Student: An arginine stands beside a leucine-rich helical patch on our target, a Caulobacter RelE/ParE family toxin from a type II toxin-antitoxin system.

The target sequence is: MPPAAVAPQARRELLAASTWISGDSPRAALRLMETFLAAADALGRNPHLGQEQPDIVRPPYRLLRLRGFPYVLAYDPSRNPPVIARVLHGARDLAEALKSL

The starting nanobody is: QVQLQESGGGLVQPGGSLRLSCAASGSSSSIAFAGWYRQAPGKQREPVAISTTVGNTNYAEPVKGRFTISRDNAQNKVYLQMNSLKPEDTAVYYCWLLRENDERFSWGQGTQVTVSS

Backbone model:
Amino acid sequence: MPPAAVAPQARRELLAASTWISGDSPRAALRLMETFLAAADALGRNPHLGQEQPDIVRPPYRLLRLRGFPYVLAYDPSRNPPVIARVLHGARDLAEALKSL
Amino acid sequence: QVQLQESGGGLVQPGGSLRLSCAASGSSSSIAFAGWYRQAPGKQREPVAISTTVGNTNYAEPVKGRFTISRDNAQNKVYLQMNSLKPEDTAVYYCWLLRENDERFSWGQGTQVTVSS
Repeated sequence: MPPAAVAPQARRELLAASTWISGDSPRAALRLMETFLAAADALGRNPHLGQEQPDIVRPPYRLLRLRGFPYVLAYDPSRNPPVIARVLHGARDLAEALKSL
Repeated sequence: QVQLQESGGGLVQPGGSLRLSCAASGSSSSIAFAGWYRQAPGKQREPVAISTTVGNTNYAEPVKGRFTISRDNAQNKVYLQMNSLKPEDTAVYYCWLLRENDERFSWGQGTQVTVSS
């Protein structure tokens, strides 16, 4: 049961989120990473945990909100392990940001 | 893919120090994210420290000022220097990392730290 993999763009987006949060709250940056790892682990065990939202992202991608943070994961559950493709702030226009998937 | 090997745990008296290390087998690229978490018997695991490639380090409140995470990207190693150890630091310590060229997290099997007189 390996955790979900992290695509290069998602890795860069996670780093940006962690860096931004760390400037305001180092404790919250630690919690972000803990929450992300827990989510990756959960997606490895349960690839369909997130929601399909075809108005926002094309199948087979699903969306999973990080608990306690304004970030949304877009991931491909059909890969083995599942692959987290994006880590986006939920205030963004997600449909626009996810067009390239 | 890459397996992690933790070392440096053991039995130490209160006030003592230990240095944990975490090495990835197979030689690889620089570490983008690395961290340590710990789990005491009967408790949920809890984060201890993280380090990122841009130099941010963040620590859990109970270990601030006593623990230091560091990295050796050339040798693909991560360290946790633990000073002023207390009985409540007793746990299995696990490392994890994500390298620049990998899409997969690597997790260690853990190393026991026991702080007891």

Tutor: That is target Arg11. Numbering runs sequentially along each chain, without an antibody scheme. Every structure and binding outcome here is computed, and none is measured. Edits always change the nanobody, and each candidate is compared with the current lead, initially the starting design.

Student: I can only afford improvements. Does N58Y/E103T qualify? Asn58 in CDR2 hydrogen-bonds to target Ser22 and touches Pro26. Glu103 in CDR3 pairs backbones with target Val6 and packs from there to Pro8.

Tutor: It doesn't; predicted binding goes down. Tyr58 adds contacts, but Thr103 touches only Val6, and binder Asn56 loses its bond to target Thr19. Those losses may outweigh the gain.

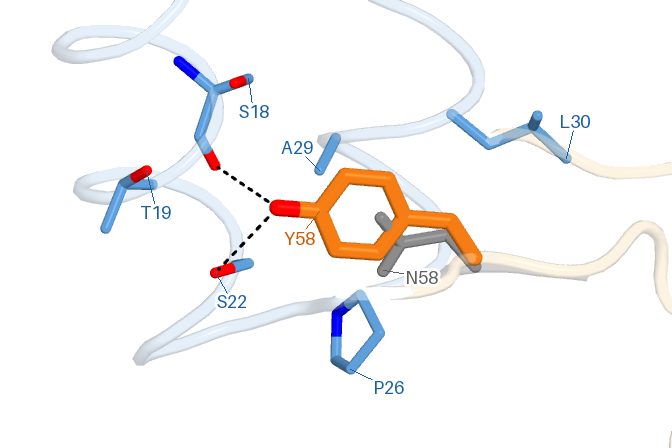
N58Y near target Ser22 and Pro26, with the old side chain gray, the new one orange and target residues blue. Throughout, dashed lines are the polar contacts of just the one model drawn; the text counts only contacts that most of the models share.

Student: Up, down or flat for E100S/F105Y? In CDR3, Glu100 forms a salt bridge with target Arg11, while Phe105 rests on target Val6, Phe36 and Leu37.

Tutor: Down, as predicted. Ser100 gives up the bridge with no packing in return. Tyr105 hydrogen-bonds to target Asp41 but leaves Val6 and Phe36, perhaps a poor trade on this greasy patch.

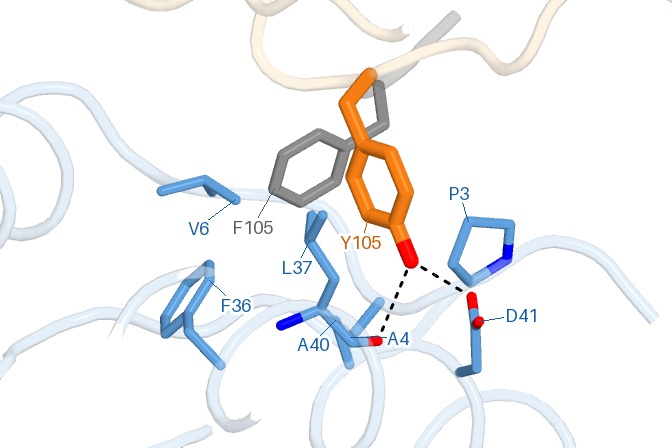
F105Y among target Val6, Phe36, Leu37 and Asp41.

Student: With only Y59Q/E103Y changed, would binding stay the same? Tyr59 in CDR2 grazes target Leu30, and Glu103 lies along target Val6.

Tutor: No, it is predicted to drop sharply. No reliable pose emerges, so contacts can't explain why.

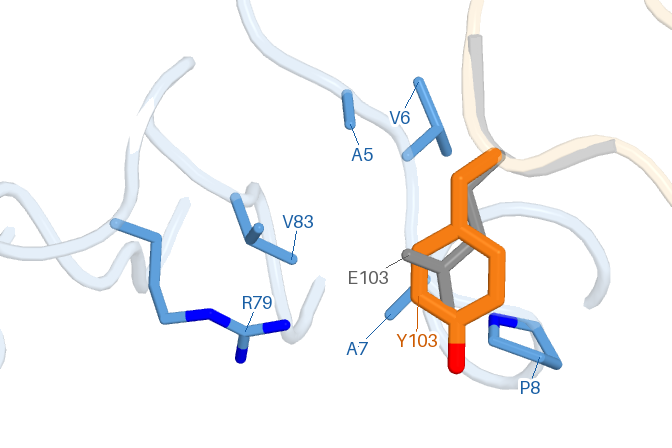
E103Y near target Ala5, Val6 and Arg79.

Student: Does binding rise after F33Y/N58V? Phe33 in CDR1 sits against target Leu14, Leu15 and Met33; Asn58 bonds to target Ser22.

Tutor: No, predicted binding falls steeply, leaving the pose uncertain. A hydroxyl may be unwelcome among those nonpolar residues, and valine cannot supply asparagine's side-chain hydrogen bond.

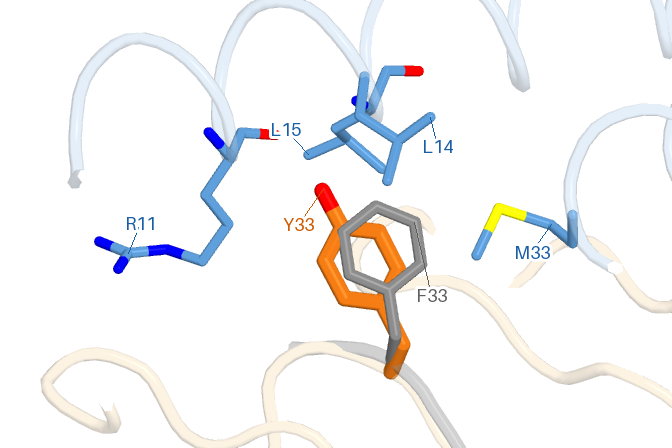
F33Y overlaid on the earlier pose, by target Leu14, Leu15 and Met33.

Student: Is N58Q/F105V worth paying for? It replaces the same Asn58 and the ring on target Val6, Phe36 and Leu37.

Tutor: No, modelled binding goes down. Gln58 keeps target Pro26 but loses the Ser22 bond. Val105 only brushes its neighbours, so it is probably too small.

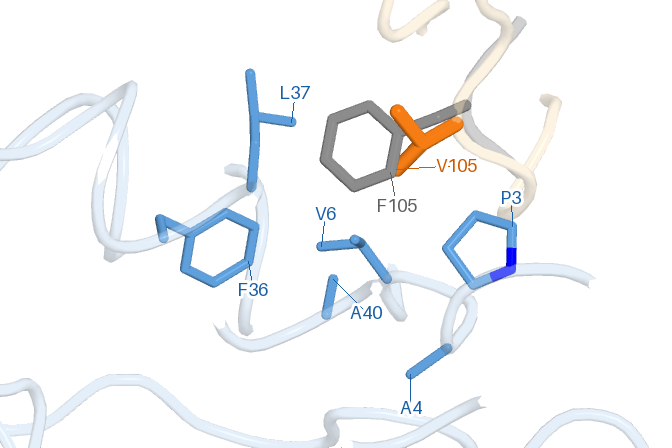
F105V near target Val6, Phe36 and Leu37.

Student: Which way does N58Y/N101D go? Asn58 contacts target Ser22 and Pro26, while Asn101 in CDR3 has no steady partner.

Tutor: Up, by prediction, making this the current lead. Tyr58 bonds to the backbone of target Ser18 and covers Ser22, Ala29 and Leu30. Asp101 has no steady partner either, so the ring is the likelier contributor. That casts suspicion on Thr103 in the earlier pairing, though neither edit is isolated.

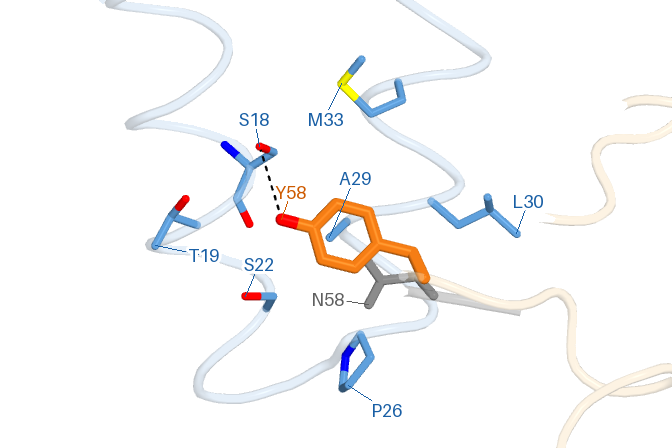
N58Y by target Ser18, Ser22, Ala29 and Leu30.

Student: Would I50L/F105M leave binding unchanged? Ile50 in CDR2 touches target Leu30 and Met33; Phe105 now touches target Pro3, Val6 and Leu37.

Tutor: No, it is expected to decrease. Met105 keeps those partners, but Leu50 loses Leu30, suggesting that isoleucine's branching fits better.

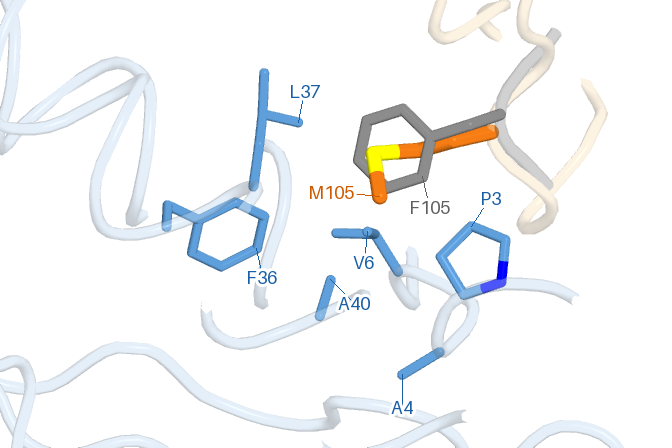
F105M beside target Pro3, Val6 and Leu37.

Student: Does E100Y/R104I raise binding? Glu100 bridges to target Arg11, and Arg104 in CDR3 just reaches target Ala5.

Tutor: No, the prediction falls a long way. Without a trustworthy pose, the cause remains open.

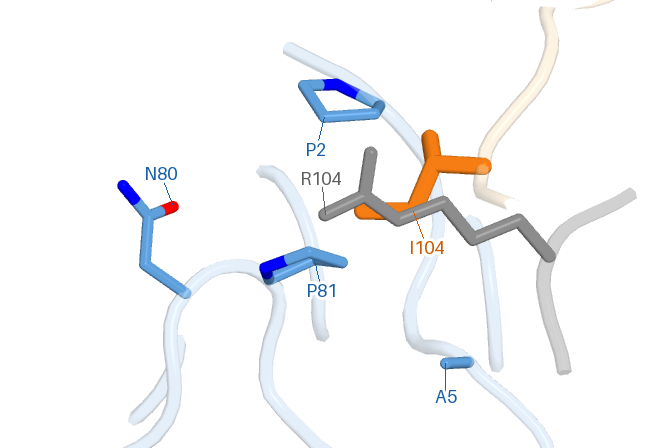
R104I overlaid on the earlier pose, near target Ala5 and Pro81.

Student: Does F33D/Y58H count as an improvement? Phe33 contacts target Arg11, Leu14, Leu15 and Met33, and Tyr58 spans target Ser18 to Leu30.

Tutor: It doesn't; predicted binding plunges, and no convincing pose forms. Burying aspartate's charge among nonpolar residues is probably costly, and histidine has less reach than tyrosine.

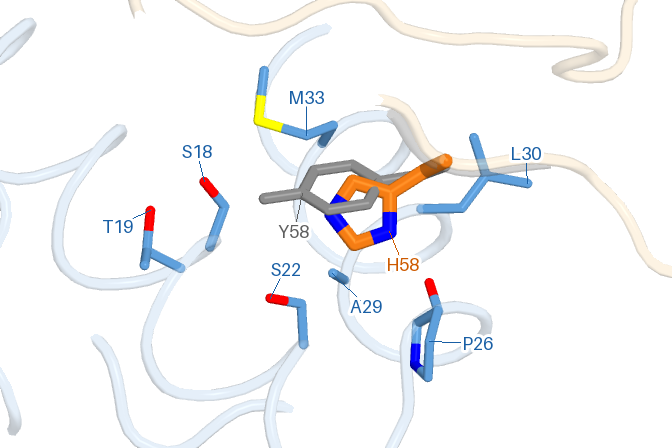
Y58H overlaid on the earlier pose, near target Ser18, Ser22 and Leu30.

Student: Up, down or flat with V54D/N56S? In CDR2, Val54 leans on target Leu15 and Asn56 bonds to target Thr19.

Tutor: Far down, as modelled. Asp54 leaves Leu15, Ser56 holds nothing steadily, and binder Glu100 loses its salt bridge. A carboxylate likely makes a poor cover for leucine.

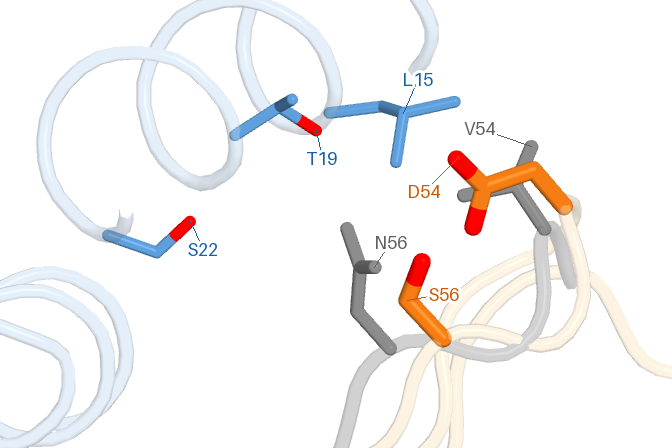
V54D/N56S near target Leu15, Thr19 and Ser22.

Student: Would binding hold steady with F33W/L98Q? Phe33 covers the patch around target Leu14 and Leu15; Leu98 in CDR3 rests on target Val6 and Arg11.

Tutor: No, a large decrease is predicted. Trp33 reaches target Phe36 but loses Leu15. Gln98 hydrogen-bonds to Val6 and Arg11, yet binder Pro47 and Ile50 both leave target Leu30. The new bonds apparently cannot make up for disturbed packing.

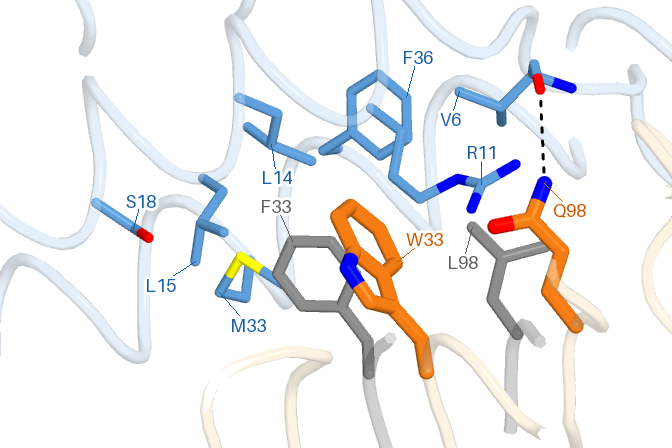
F33W/L98Q among target Val6, Arg11, Leu14 and Phe36.

Student: Does binding increase after S29G/E100W? Ser29 in CDR1 has no lasting contact, while Glu100 holds target Arg11 by salt bridge and backbone bond.

Tutor: Yes, predicted binding rises, and this becomes the current lead. Trp100 keeps the backbone bond and lies against target Arg11, Arg12 and Leu15. Binder Arg99 and Asp102 gain backbone bonds to Arg11. Tryptophan's broad ring suits arginine and leucine, plausibly repaying the lost bridge, though Gly29 could help indirectly.

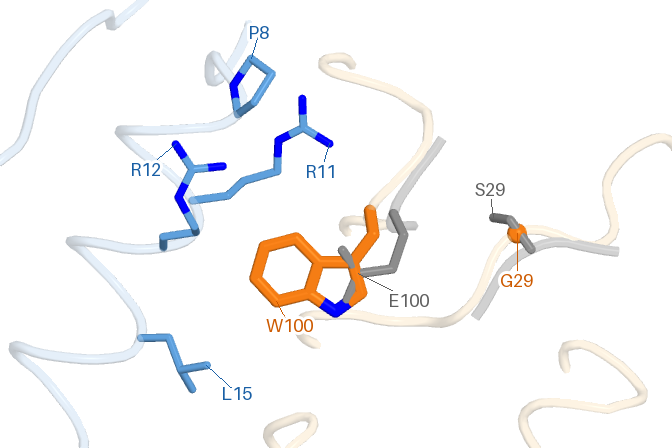
S29G/E100W, with target Arg11, Arg12 and Leu15.

Student: Should F33V/L98F get any of my budget? Phe33 contacts target Leu14, Leu15 and Met33; Leu98 contacts target Val6 and Arg11.

Tutor: No, computed binding drops heavily, with no dependable pose. Both replacements are nonpolar, so shape may matter: valine could leave a gap and phenylalanine could crowd.

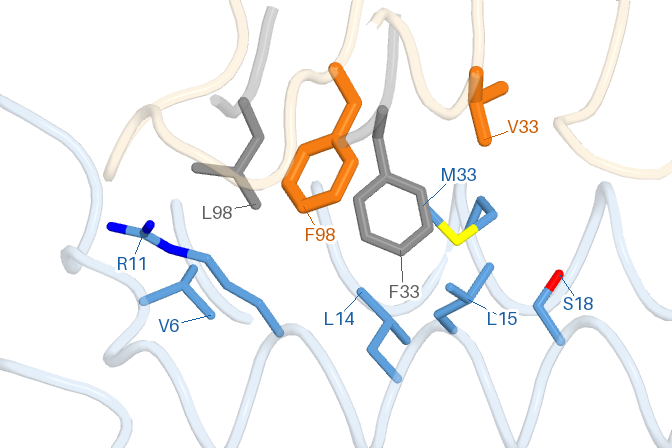
F33V/L98F near target Val6, Arg11, Leu14 and Met33.

Student: What direction for T52I/Y59R? Thr52 in CDR2 touches target Leu15, and Tyr59 skims target Leu30.

Tutor: Down, in the prediction. Arg59 still skims Leu30, but Ile52 moves to target Ser18, and binder Thr53 and Val54 also leave Leu15. Uncovering that leucine may be the cost.

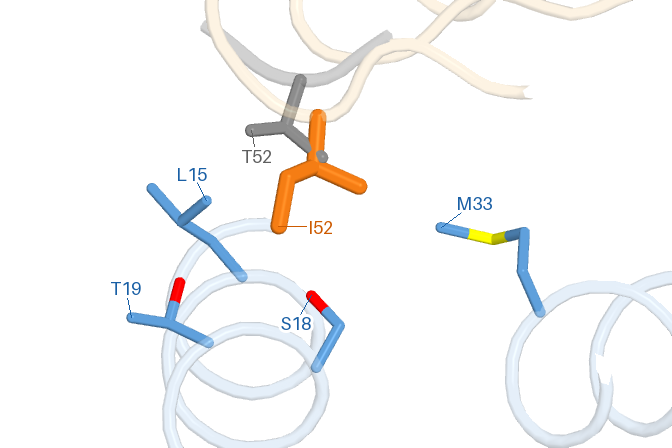
T52I near target Leu15 and Ser18.

Student: Would R99K/F105I keep binding level? Arg99 in CDR3 bonds through its backbone to target Arg11. Phe105 now contacts target Pro3, Val6, Phe36, Leu37 and Ala40.

Tutor: No, it is predicted to increase, so both edits join the current lead. Lys99 keeps the bond, Ile105 touches just Val6 and Leu37, and framework Tyr37 gains target Leu37. Perhaps the fit is snugger, but the contacts don't clearly explain the gain.

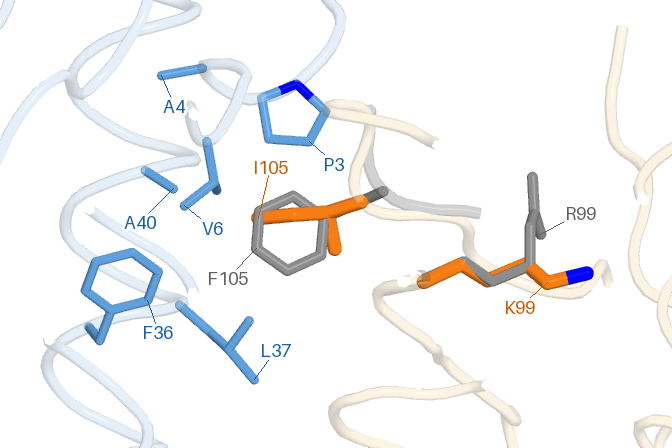
R99K/F105I, with target Val6, Phe36 and Leu37.

Student: Does binding climb with L98S/E103L? Leu98 packs against target Val6 and Arg11. Glu103 now touches target Ala5, pairs backbones with Val6 and bridges to Arg79.

Tutor: No, modelled binding falls sharply and the pose shifts. Leu103 ends up on target Leu37, which Ser98 hardly reaches. Losing both holds on Val6 probably lets the nanobody slide.

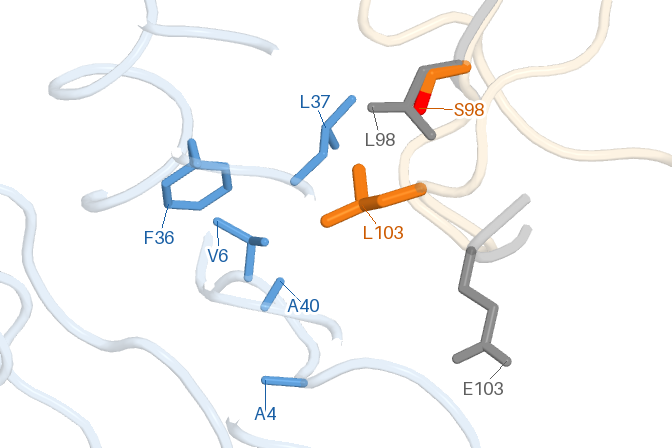
L98S/E103L near target Val6 and Leu37, with the old binder overlaid on the new pose.

Student: Does D102Y/E103D qualify as a gain? Asp102 in CDR3 makes a backbone bond to target Arg11; Glu103 engages target Ala5, Val6 and Arg79.

Tutor: It doesn't; predicted binding is about flat, so the current lead stays. Both backbone bonds survive while the Arg79 bridge disappears, suggesting the main chain matters more here.

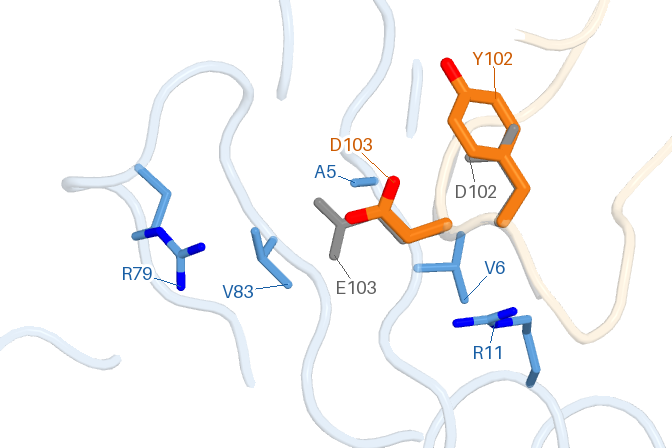
D102Y/E103D by target Val6, Arg11 and Arg79.

Student: Up, down or flat for L98I/E103K? Leu98 sits on target Val6 and Arg11, and Glu103 pairs with target Val6 and Arg79.

Tutor: Steeply down, by prediction, with the pose unresolved. Lysine may repel Arg79, and isoleucine may fit poorly in leucine's place.

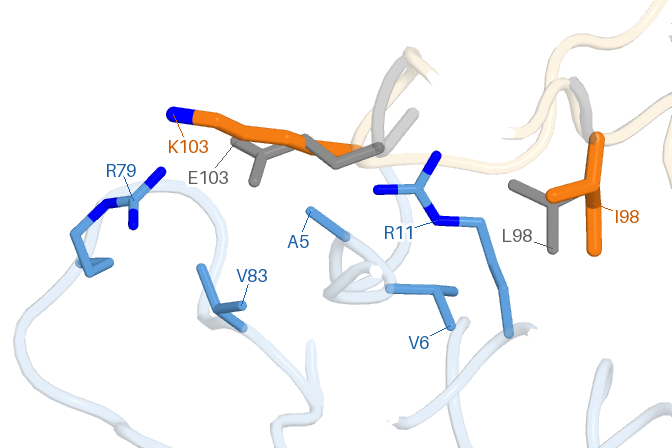
L98I/E103K overlaid on the earlier pose, near target Val6, Arg11 and Arg79.

Student: Which design comes out best overall?

Tutor: The one carrying S29G/N58Y/R99K/E100W/N101D/F105I. It has a confidently modelled interface and is predicted to bind far better than the start.

Its sequence is: QVQLQESGGGLVQPGGSLRLSCAASGSSGSIAFAGWYRQAPGKQREPVAISTTVGNTYYAEPVKGRFTISRDNAQNKVYLQMNSLKPEDTAVYYCWLLKWDDERISWGQGTQVTVSS

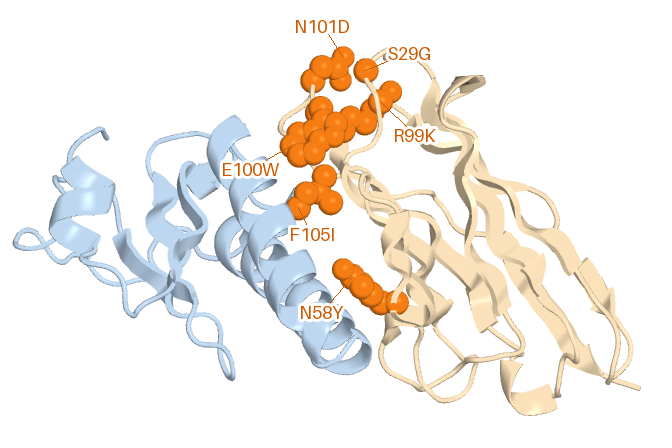
The whole final complex, target pale blue and binder pale orange, with side chains that differ from the start as orange spheres.

Student: So what does this target want from a binder?

Tutor: The predictions favor close-fitting nonpolar cover edged with backbone hydrogen bonds. Binder Phe33 covers target Leu14, Leu15 and Met33, while Ile50 covers Leu30 and Met33. Binder Thr52, Thr53 and Val54 gather around target Leu15. Medium-sized aliphatic side chains suit target Val6, which binder Leu98 and Ile105 share.

At the edges, they favor tyrosine at binder position 58 and tryptophan at 100, with the backbones of 99, 100 and 102 holding target Arg11. Position 103 does best with an acidic residue whose backbone pairs with target Val6.

They argue against putting charge on the leucine patch, shrinking 105 to valine, or trading packing for extra hydrogen bonds. Every candidate altering binder Phe33 or Leu98 is predicted to bind far worse. Since edits come in pairs, these preferences remain inferences.